# Mutations at the interface between a nanobody and a transcriptional regulator

The target was a winged helix-turn-helix transcriptional regulator from Actinomycetota, possibly a single domain of it.

Target sequence: MTDDALERVGTALADPTRRRILLVLLDRGAYPAELADALGAGRTNISNHLACLRGCGLVRATREGRQVRYELSSPRLAHALADLIDLELEVEQHHNDLDGRG

Starting nanobody, numbered sequentially along the chain: QVQLVESGGGLVQAGDSLRVSCAGSGFITSRNALGWFRQAPGKEREFVASILLDDITLYADSVRGRFTISRDNAESMMYLQMNSLKPEDTAVYYCAARRASRLGSFLPGVWDYWGQGTQVTVSS

Modelled complex:
């Protein structure tokens, strides 16, 4: 499969729940129960999103007895996410301007 | 010079509740991750709770379900509501801040700004 990382990262970030999972994992590794608690989401919902993130290569899972700890798959991904968080975007004002200019 | 300043510590009995506050104009913003740490005598400073981007909250296992972290960016305040306090919660509590984009961990060494601490003592 020659899918590029850009598409996989972009797709994950567009989903609000997967984005929030990545934000937690940027801070620390976590168990699914901790993610569910932090995000106020159901455990099954979190597990489904983690499966998607793992399948796309964005997170990795380490078995610890009956629990599985998740973390970002690489330091390079962590740095990329950190840089995205620092972006300052200027949204064009005319998108909110209804005075008839266009 | 503006700094992080904790308040609200005190002496309480096991089972009581207490709220500690952190004032920090310029530091309590949406661009920073915010946290509470604590240090008992003779021990290393340990993570208690943090607020990340999008108001995601994280807690140490020992306090989950009993403590609630919150913030009010308009008032430049962060809070830690501590319920069902135990003698093991006795410590100096510190508020801390770091840029949200800094690669973080629950370790104190990655946090850039700290308050002076407020003592919380829980008697049995």
């Amino acid at each position: 499969m020659t899918d590029d990382a850009l598409e996989r990262v972009g797709t994950a970030l567009a989903d609000p729940t997967r984005r929030r999972i990545l934000l937690v994992l940027l801070d620390r590794g976590a168990y699914p129960a901790e993610l569910a608690d932090a995000l106020g989401a159901g455990r099954t919902n979190i597990s489904n999103h983690l499966a998607c993130l793992r399948g796309c290569g964005l997170v990795r899972a380490t078995r610890e007895g009956r629990q599985v700890r998740y973390e970002l798959s690489s330091p390079r991904l962590a740095h990329a996410l950190a840089d995205l968080i620092d972006l300052e975007l200027e949204v064009e004002q005319h998108h909110n301007d209804l005075d008839g200019r266009g | 010079q503006v700094q992080l300043v904790e308040s609200g510590g005190g002496l309480v009995q096991a089972g009581d509740s207490l709220r500690v506050s952190c004032a920090g104009s310029g530091f309590i913003t949406s661009r920073n991750a915010l946290g509470w740490f604590r240090q008992a005598p003779g021990k290393e400073r340990e993570f208690v709770a943090s607020i990340l981007l999008d108001d995601i909250t994280l807690y140490a296992d020992s306090v989950r379900g009993r403590f609630t972290i919150s913030r009010d960016n308009a008032e430049s305040m962060m809070y830690l509501q501590m319920n069902s306090l135990k003698p093991e919660d006795t410590a100096v509590y510190y508020c801390a801040a770091r840029r949200a984009s800094r690669l973080g961990s629950f370790l104190p060494g990655v946090w850039d700004y700290w308050g002076q601490g407020t003592q919380v003592t829980v008697s049995s």

All structures and outcomes described here were computed predictions, and none was tested by experiment.

## 1. R31L

If the binder took on R31L, its engagement with the target was predicted to be impaired. The CDR1 arginine had grazed target D86 and E88, and leucine may have forfeited a loose attraction to these acids. The variant could not be placed reliably, and the starting nanobody remained the running best.

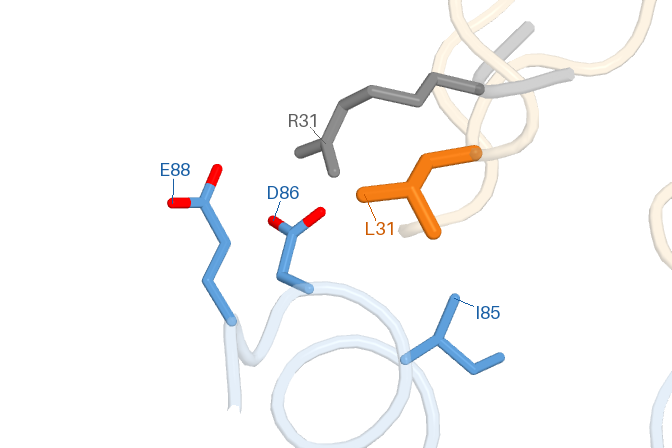
R31L near target I85, D86 and E88, with the old side chain in gray, the new one in orange and target residues in blue. Dashes in these pictures mark polar contacts in a single prediction; the description keeps to bonds found in a majority of the models.

## 2. A100I and S101Q

After A100I and S101Q, the binder was expected to hold the target more loosely than the running best did. In CDR3, A100 had brushed target I85, while S101 had rested against target A82 and I85 and hydrogen-bonded to D86. Larger side chains may have crowded this helical surface, but no dependable pose emerged to show it. Neither mutation was kept.

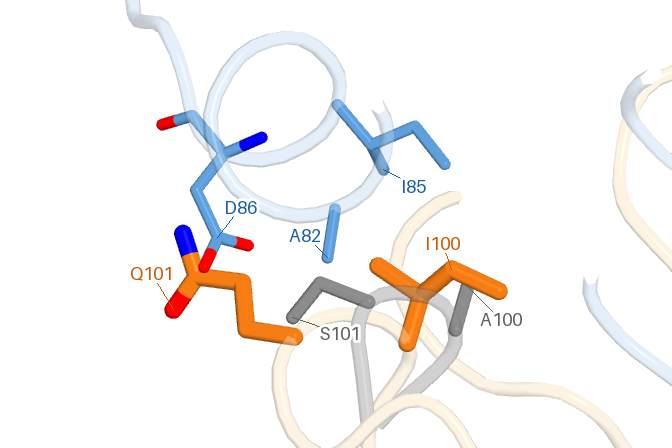
A100I and S101Q, overlaid on the earlier pose, beside target A82, I85 and D86.

## 3. L103F and S105V

Predicted binding after L103F and S105V was weaker, and both were dropped. In CDR3, L103 had packed against target L26, and S105 had lightly touched target D27. Phenylalanine added bulk and valine removed a hydroxyl near an acid. Either could have been costly, and the variant's pose was uncertain.

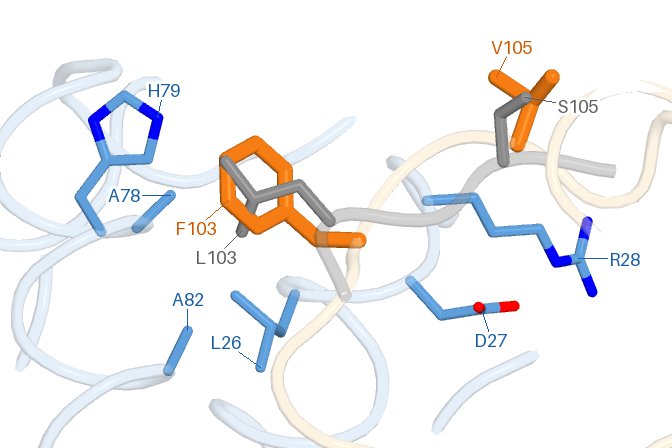
L103F and S105V among target residues including L26, D27, R28 and A82.

## 4. R102S and S105T

The modelled interface for R102S and S105T was better than that of the running best, and both were carried forward. CDR3 position 102 made no consistent contact before or after. T105, however, turned a marginal touch on target D27 into packing and hydrogen bonding, including through the backbone, while binder L58 lost its contact with D27. Threonine keeps serine's hydroxyl and adds a methyl group that may have steadied it, although the two mutations were not separated.

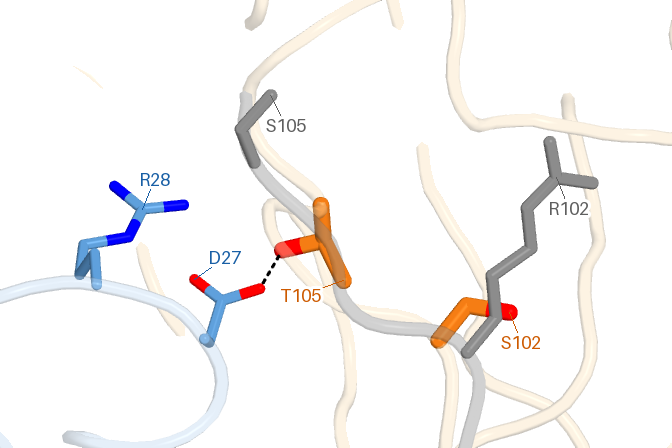
R102S and S105T with target D27 and R28, the old binder overlaid on the new pose.

## 5. R99T and S101E

In the variant with R99T and S101E, the binder's predicted hold was essentially unchanged, and the pair was not adopted. These CDR3 mutations removed the salt bridge and hydrogen bond to target D86, along with the packing against target A82 and I85. Binder L103 gained a contact with target D27. Either that compensated or the lost contacts had contributed little.

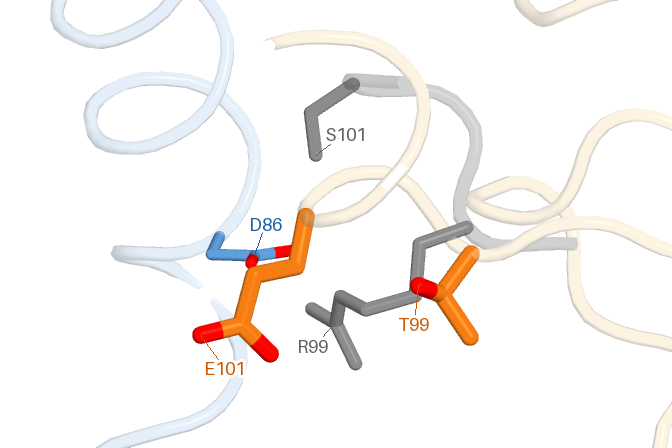
R99T and S101E near target D86, the old binder overlaid on the new pose.

## 6. L52I

If the binder took on L52I, its engagement was predicted to be severely impaired, so leucine stayed. This CDR2 position stopped packing against target D27, and the pose shifted. Binder D54 and R98 lost their salt bridges to target R20 and D27, respectively, and binder I56 left target L23. A new salt bridge from binder D55 to R20 did not compensate, nor did backbone hydrogen bonds from binder T57 and G104 to target A38 and D27. Branching closer to the backbone apparently disturbed the fit.

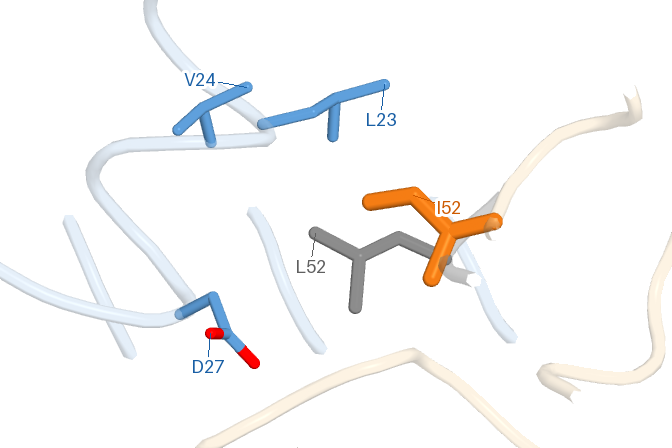
L52I beside target L23, V24 and D27.

## 7. L52H and T105R

After L52H and T105R, the binder was expected to hold on far more loosely than the running best did, and both were discarded. Each replaced a residue that had engaged target D27, L52 by packing and T105 by hydrogen bonds as well. Although histidine and arginine can both pair with an acid, no reliable pose was found.

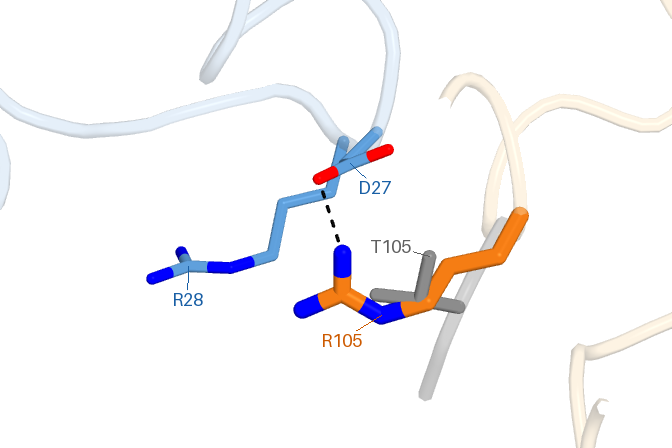
T105R beside target D27 and R28.

## 8. T57A

Computed binding after T57A was about the same, and the running best was retained. Both threonine and alanine at this CDR2 position only skimmed target A38. Elsewhere, binder R98 and R99 lost their salt bridges to target D27 and D86, binder L58 regained contact with D27, and binder S101 switched to a backbone hydrogen bond with D86. Those salt bridges therefore appeared dispensable.

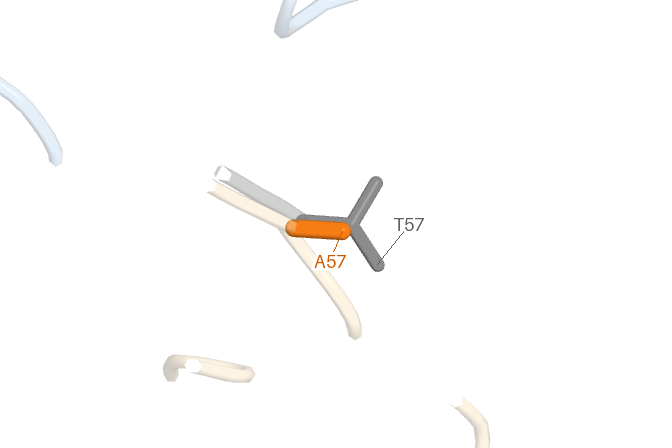
T57A, with no target residue close enough to be drawn.

## 9. S50R

The modelled interface for S50R was far worse than that of the running best, and the mutation was rejected. The CDR2 serine had scarcely reached target R28, whereas arginine packed against target D27 and formed a salt bridge with it. Meanwhile, binder S101 lost its packing against target A82 and I85. The long side chain may have strained the fit, but these contacts did not account for so large a loss.

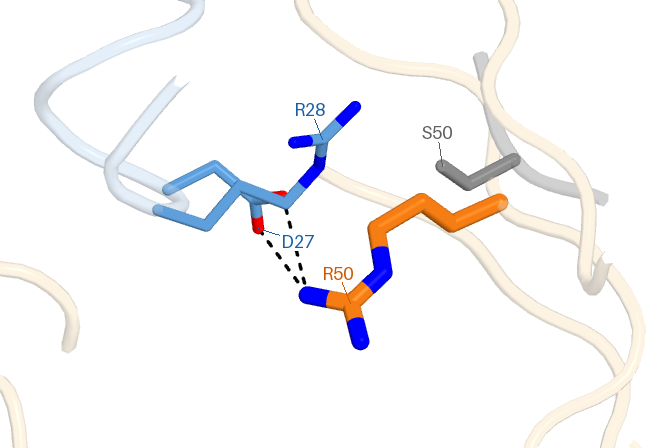
S50R beside target D27 and R28.

## 10. L52Y

In the L52Y variant, the binder's predicted hold was much weaker, and leucine was retained. Its packing against target D27 gave way to no dependable arrangement. The large, rigid tyrosine ring probably did not fit the space that leucine had occupied.

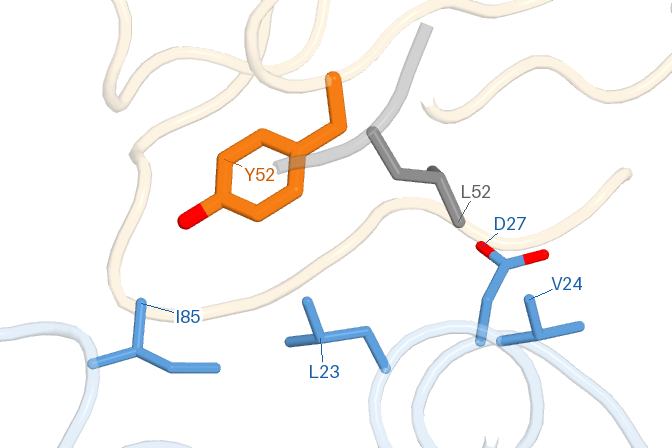
L52Y, overlaid on the earlier pose, among target L23, V24, D27 and I85.

## 11. L52W and F106Q

If the binder took on L52W and F106Q, its engagement was expected to be greatly impaired, and neither was kept. L52 had lain against target D27, and F106 in CDR3 against target R28. Tryptophan added considerable bulk, while glutamine removed a flat surface suited to arginine. With the pose unresolved and the mutations combined, their shares of the loss were unknown.

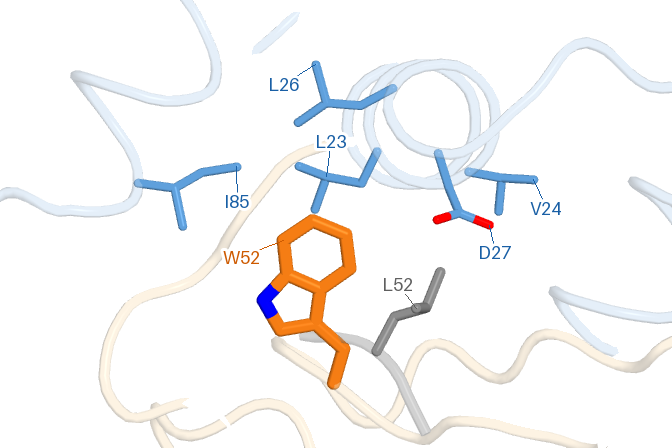
L52W among target L23, V24, L26, D27 and I85.

## 12. T105R

After T105R alone, the binder was predicted to hold on much more loosely than the running best did, so threonine stayed. It had packed and hydrogen-bonded at target D27, whereas the arginine variant had no well-defined placement. A short hydroxyl-bearing side chain seemed to suit this site better than a long one of complementary charge.

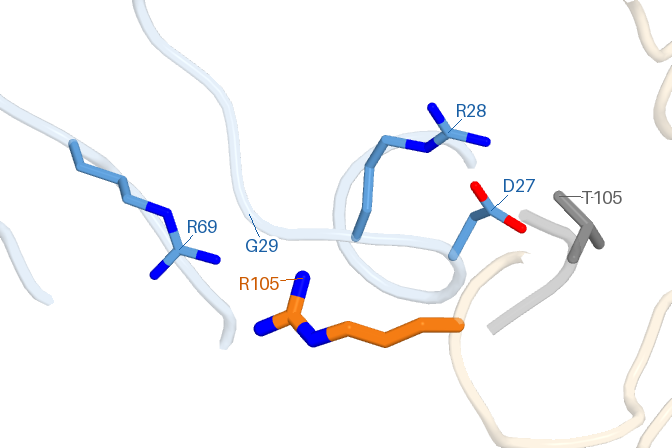
T105R, overlaid on the earlier pose, near target D27, R28, G29 and R69.

## 13. D54T and R99L

Predicted binding after D54T and R99L was far weaker, and both were dropped. They removed the charges that had paired D54 in CDR2 with target R20 and R99 with target D86, and left no trustworthy pose. Because designs 5 and 8 had tolerated losing the R99 salt bridge, D54T was the likelier cause, although it was not examined alone.

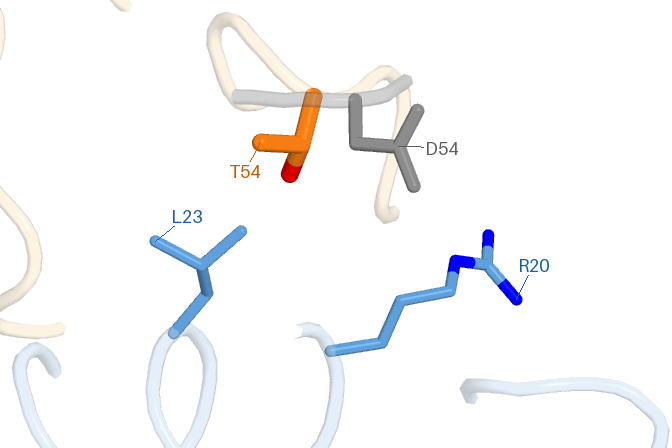
D54T, overlaid on the earlier pose, near target R20 and L23.

## 14. L52V

The computed interface for L52V was far worse than that of the running best, and the mutation was discarded. The variant could not be positioned with any certainty. Valine is shorter than leucine and branches like isoleucine, so it may have failed to reproduce the packing against target D27. Hydrophobicity alone appeared insufficient.

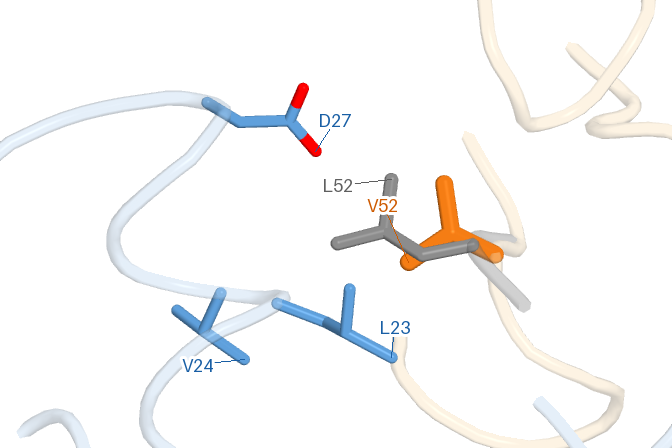
L52V beside target L23, V24 and D27.

## 15. G104V

In the G104V variant, the binder's modelled hold was much weaker, and glycine was kept. This CDR3 residue had made a backbone-to-backbone hydrogen bond with target D27, and with valine the pose became uncertain. A side chain may have blocked that close approach or disfavored the loop shape it required.

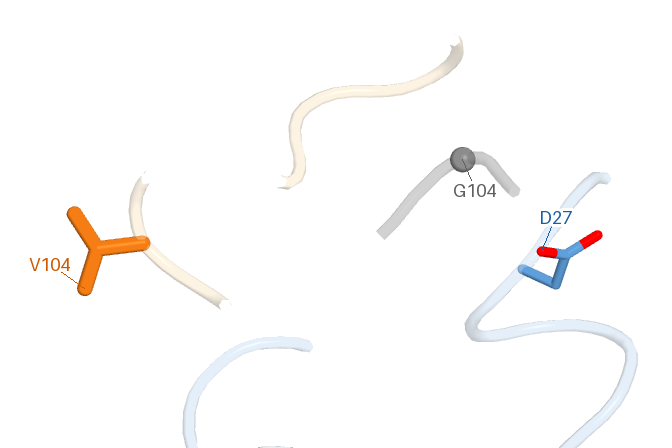
G104V, overlaid on the earlier pose, beside target D27.

## 16. I56L and F106H

If the binder took on I56L and F106H, its engagement was predicted to be impaired, and neither was adopted. I56 in CDR2 had contacted target R20, L23, V24 and L39, and leucine no longer reached V24. Histidine, smaller and more polar than phenylalanine, did not sustain the contact with target R28. Either loss of packing could have contributed.

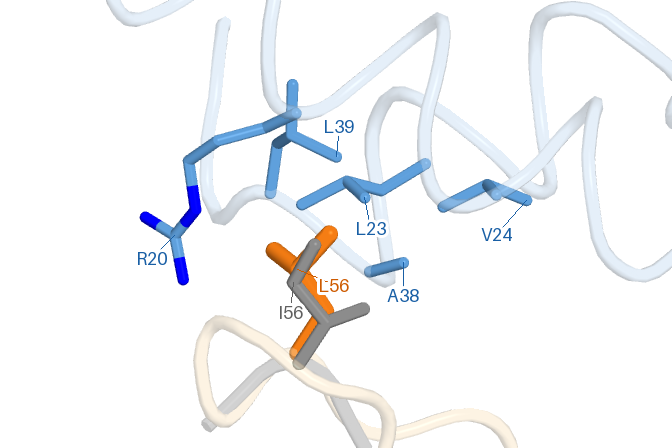
I56L among target R20, L23, V24, A38 and L39.

## 17. R98V and F106Y

After R98V and F106Y, the binder was expected to hold on more tightly than the running best did, and both were carried forward. Valine in CDR3 gave up the salt bridge to target D27, tyrosine preserved the packing against target R28, and binder G104 gained a further backbone hydrogen bond to D27. Removing the arginine may have let the loop settle, or tyrosine may have suited R28 better; the design could not distinguish these effects.

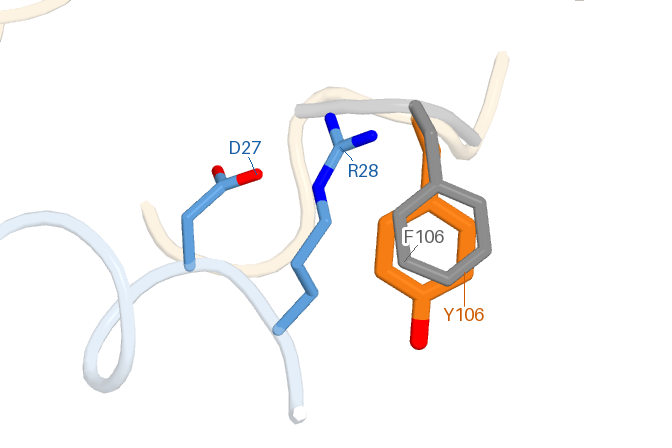
F106Y beside target D27 and R28.

## 18. L103P

Predicted binding after L103P was stronger, and this design became the running best. Proline rested against target L26 just as leucine had, so the contacts did not explain the gain. Its ring restricts the backbone and may have held CDR3 in a shape suited to the target.

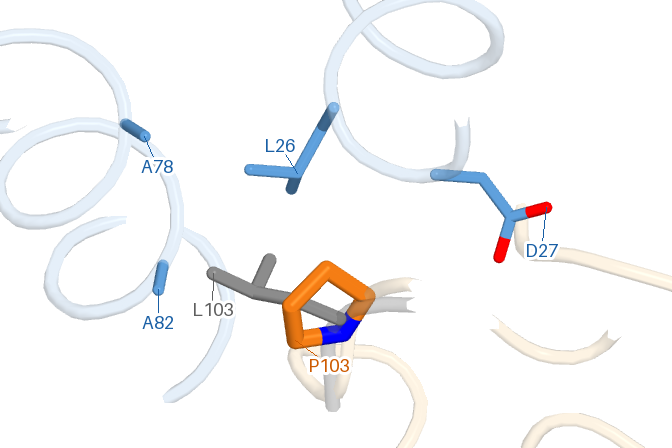
L103P among target L26, D27, A78 and A82.

## 19. L52I and T57A

The modelled interface for L52I and T57A was far worse than that of the running best, and both were rejected. Where leucine had packed against target D27, isoleucine only brushed L23, V24 and D27, while position 57 stayed marginal at target A38. Binder L53 left target I85, and binder D54 lost its salt bridge and backbone hydrogen bond to target R20, which paired with binder D55 instead. Designs 6 and 8 pointed to L52I as the cause.

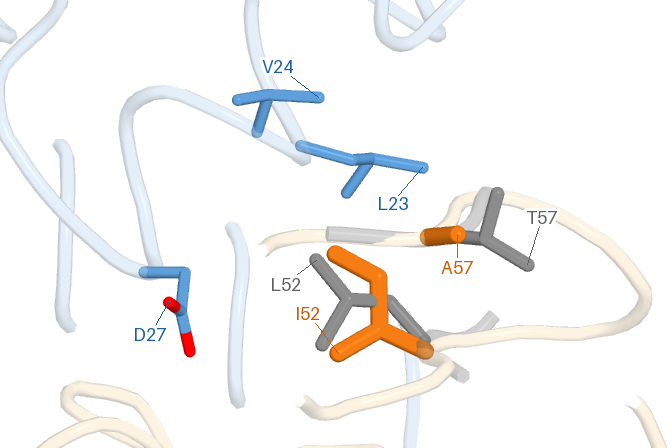
L52I and T57A with target L23, V24 and D27.

## The best design and what the predictions favored

Design 18 was the best overall, with far stronger predicted binding than the starting nanobody. It carried R98V, R102S, L103P, S105T and F106Y, all in CDR3.

Final sequence: QVQLVESGGGLVQAGDSLRVSCAGSGFITSRNALGWFRQAPGKEREFVASILLDDITLYADSVRGRFTISRDNAESMMYLQMNSLKPEDTAVYYCAAVRASSPGTYLPGVWDYWGQGTQVTVSS

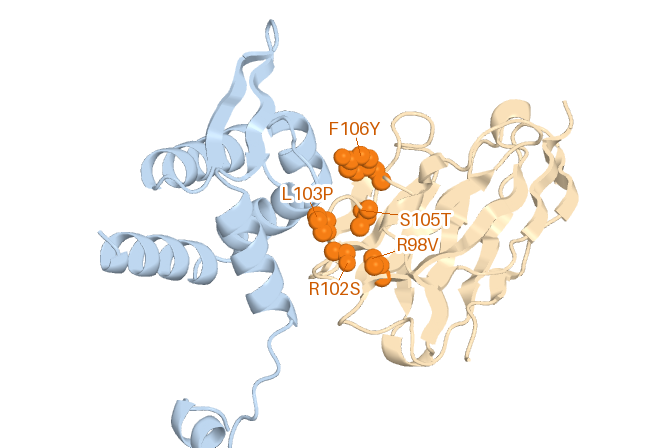
The whole final complex, with the target in pale blue, the binder in pale orange and the side chains that differ from the start as orange spheres.

The predictions favored a CDR3 fitted closely around target L26, D27 and R28. This meant proline at binder position 103 against L26, glycine at 104 for backbone hydrogen bonds to D27, a small hydroxyl-bearing threonine at 105 bonding to D27 and R28, and tyrosine or phenylalanine at 106 against R28.

In CDR2, they favored leucine specifically at 52, aspartate at 54 opposite target R20, and isoleucine at 56 on the hydrophobic patch of target L23, V24 and L39, although the evidence for 54 and 56 came from paired mutations. Binder L53, L58 and framework R64 also contacted the target but were never varied. Arginine was preferred to leucine at binder position 31, near target E88, whereas the contacts of binder T57, R98, R99 and S101 appeared less critical.

The predictions argued against replacing binder L52, against arginine at 50 or 105 and valine at 104, and, less certainly, against added bulk at 100 and 103. Around target D27, they rewarded close shape and hydrogen bonding over added positive charge.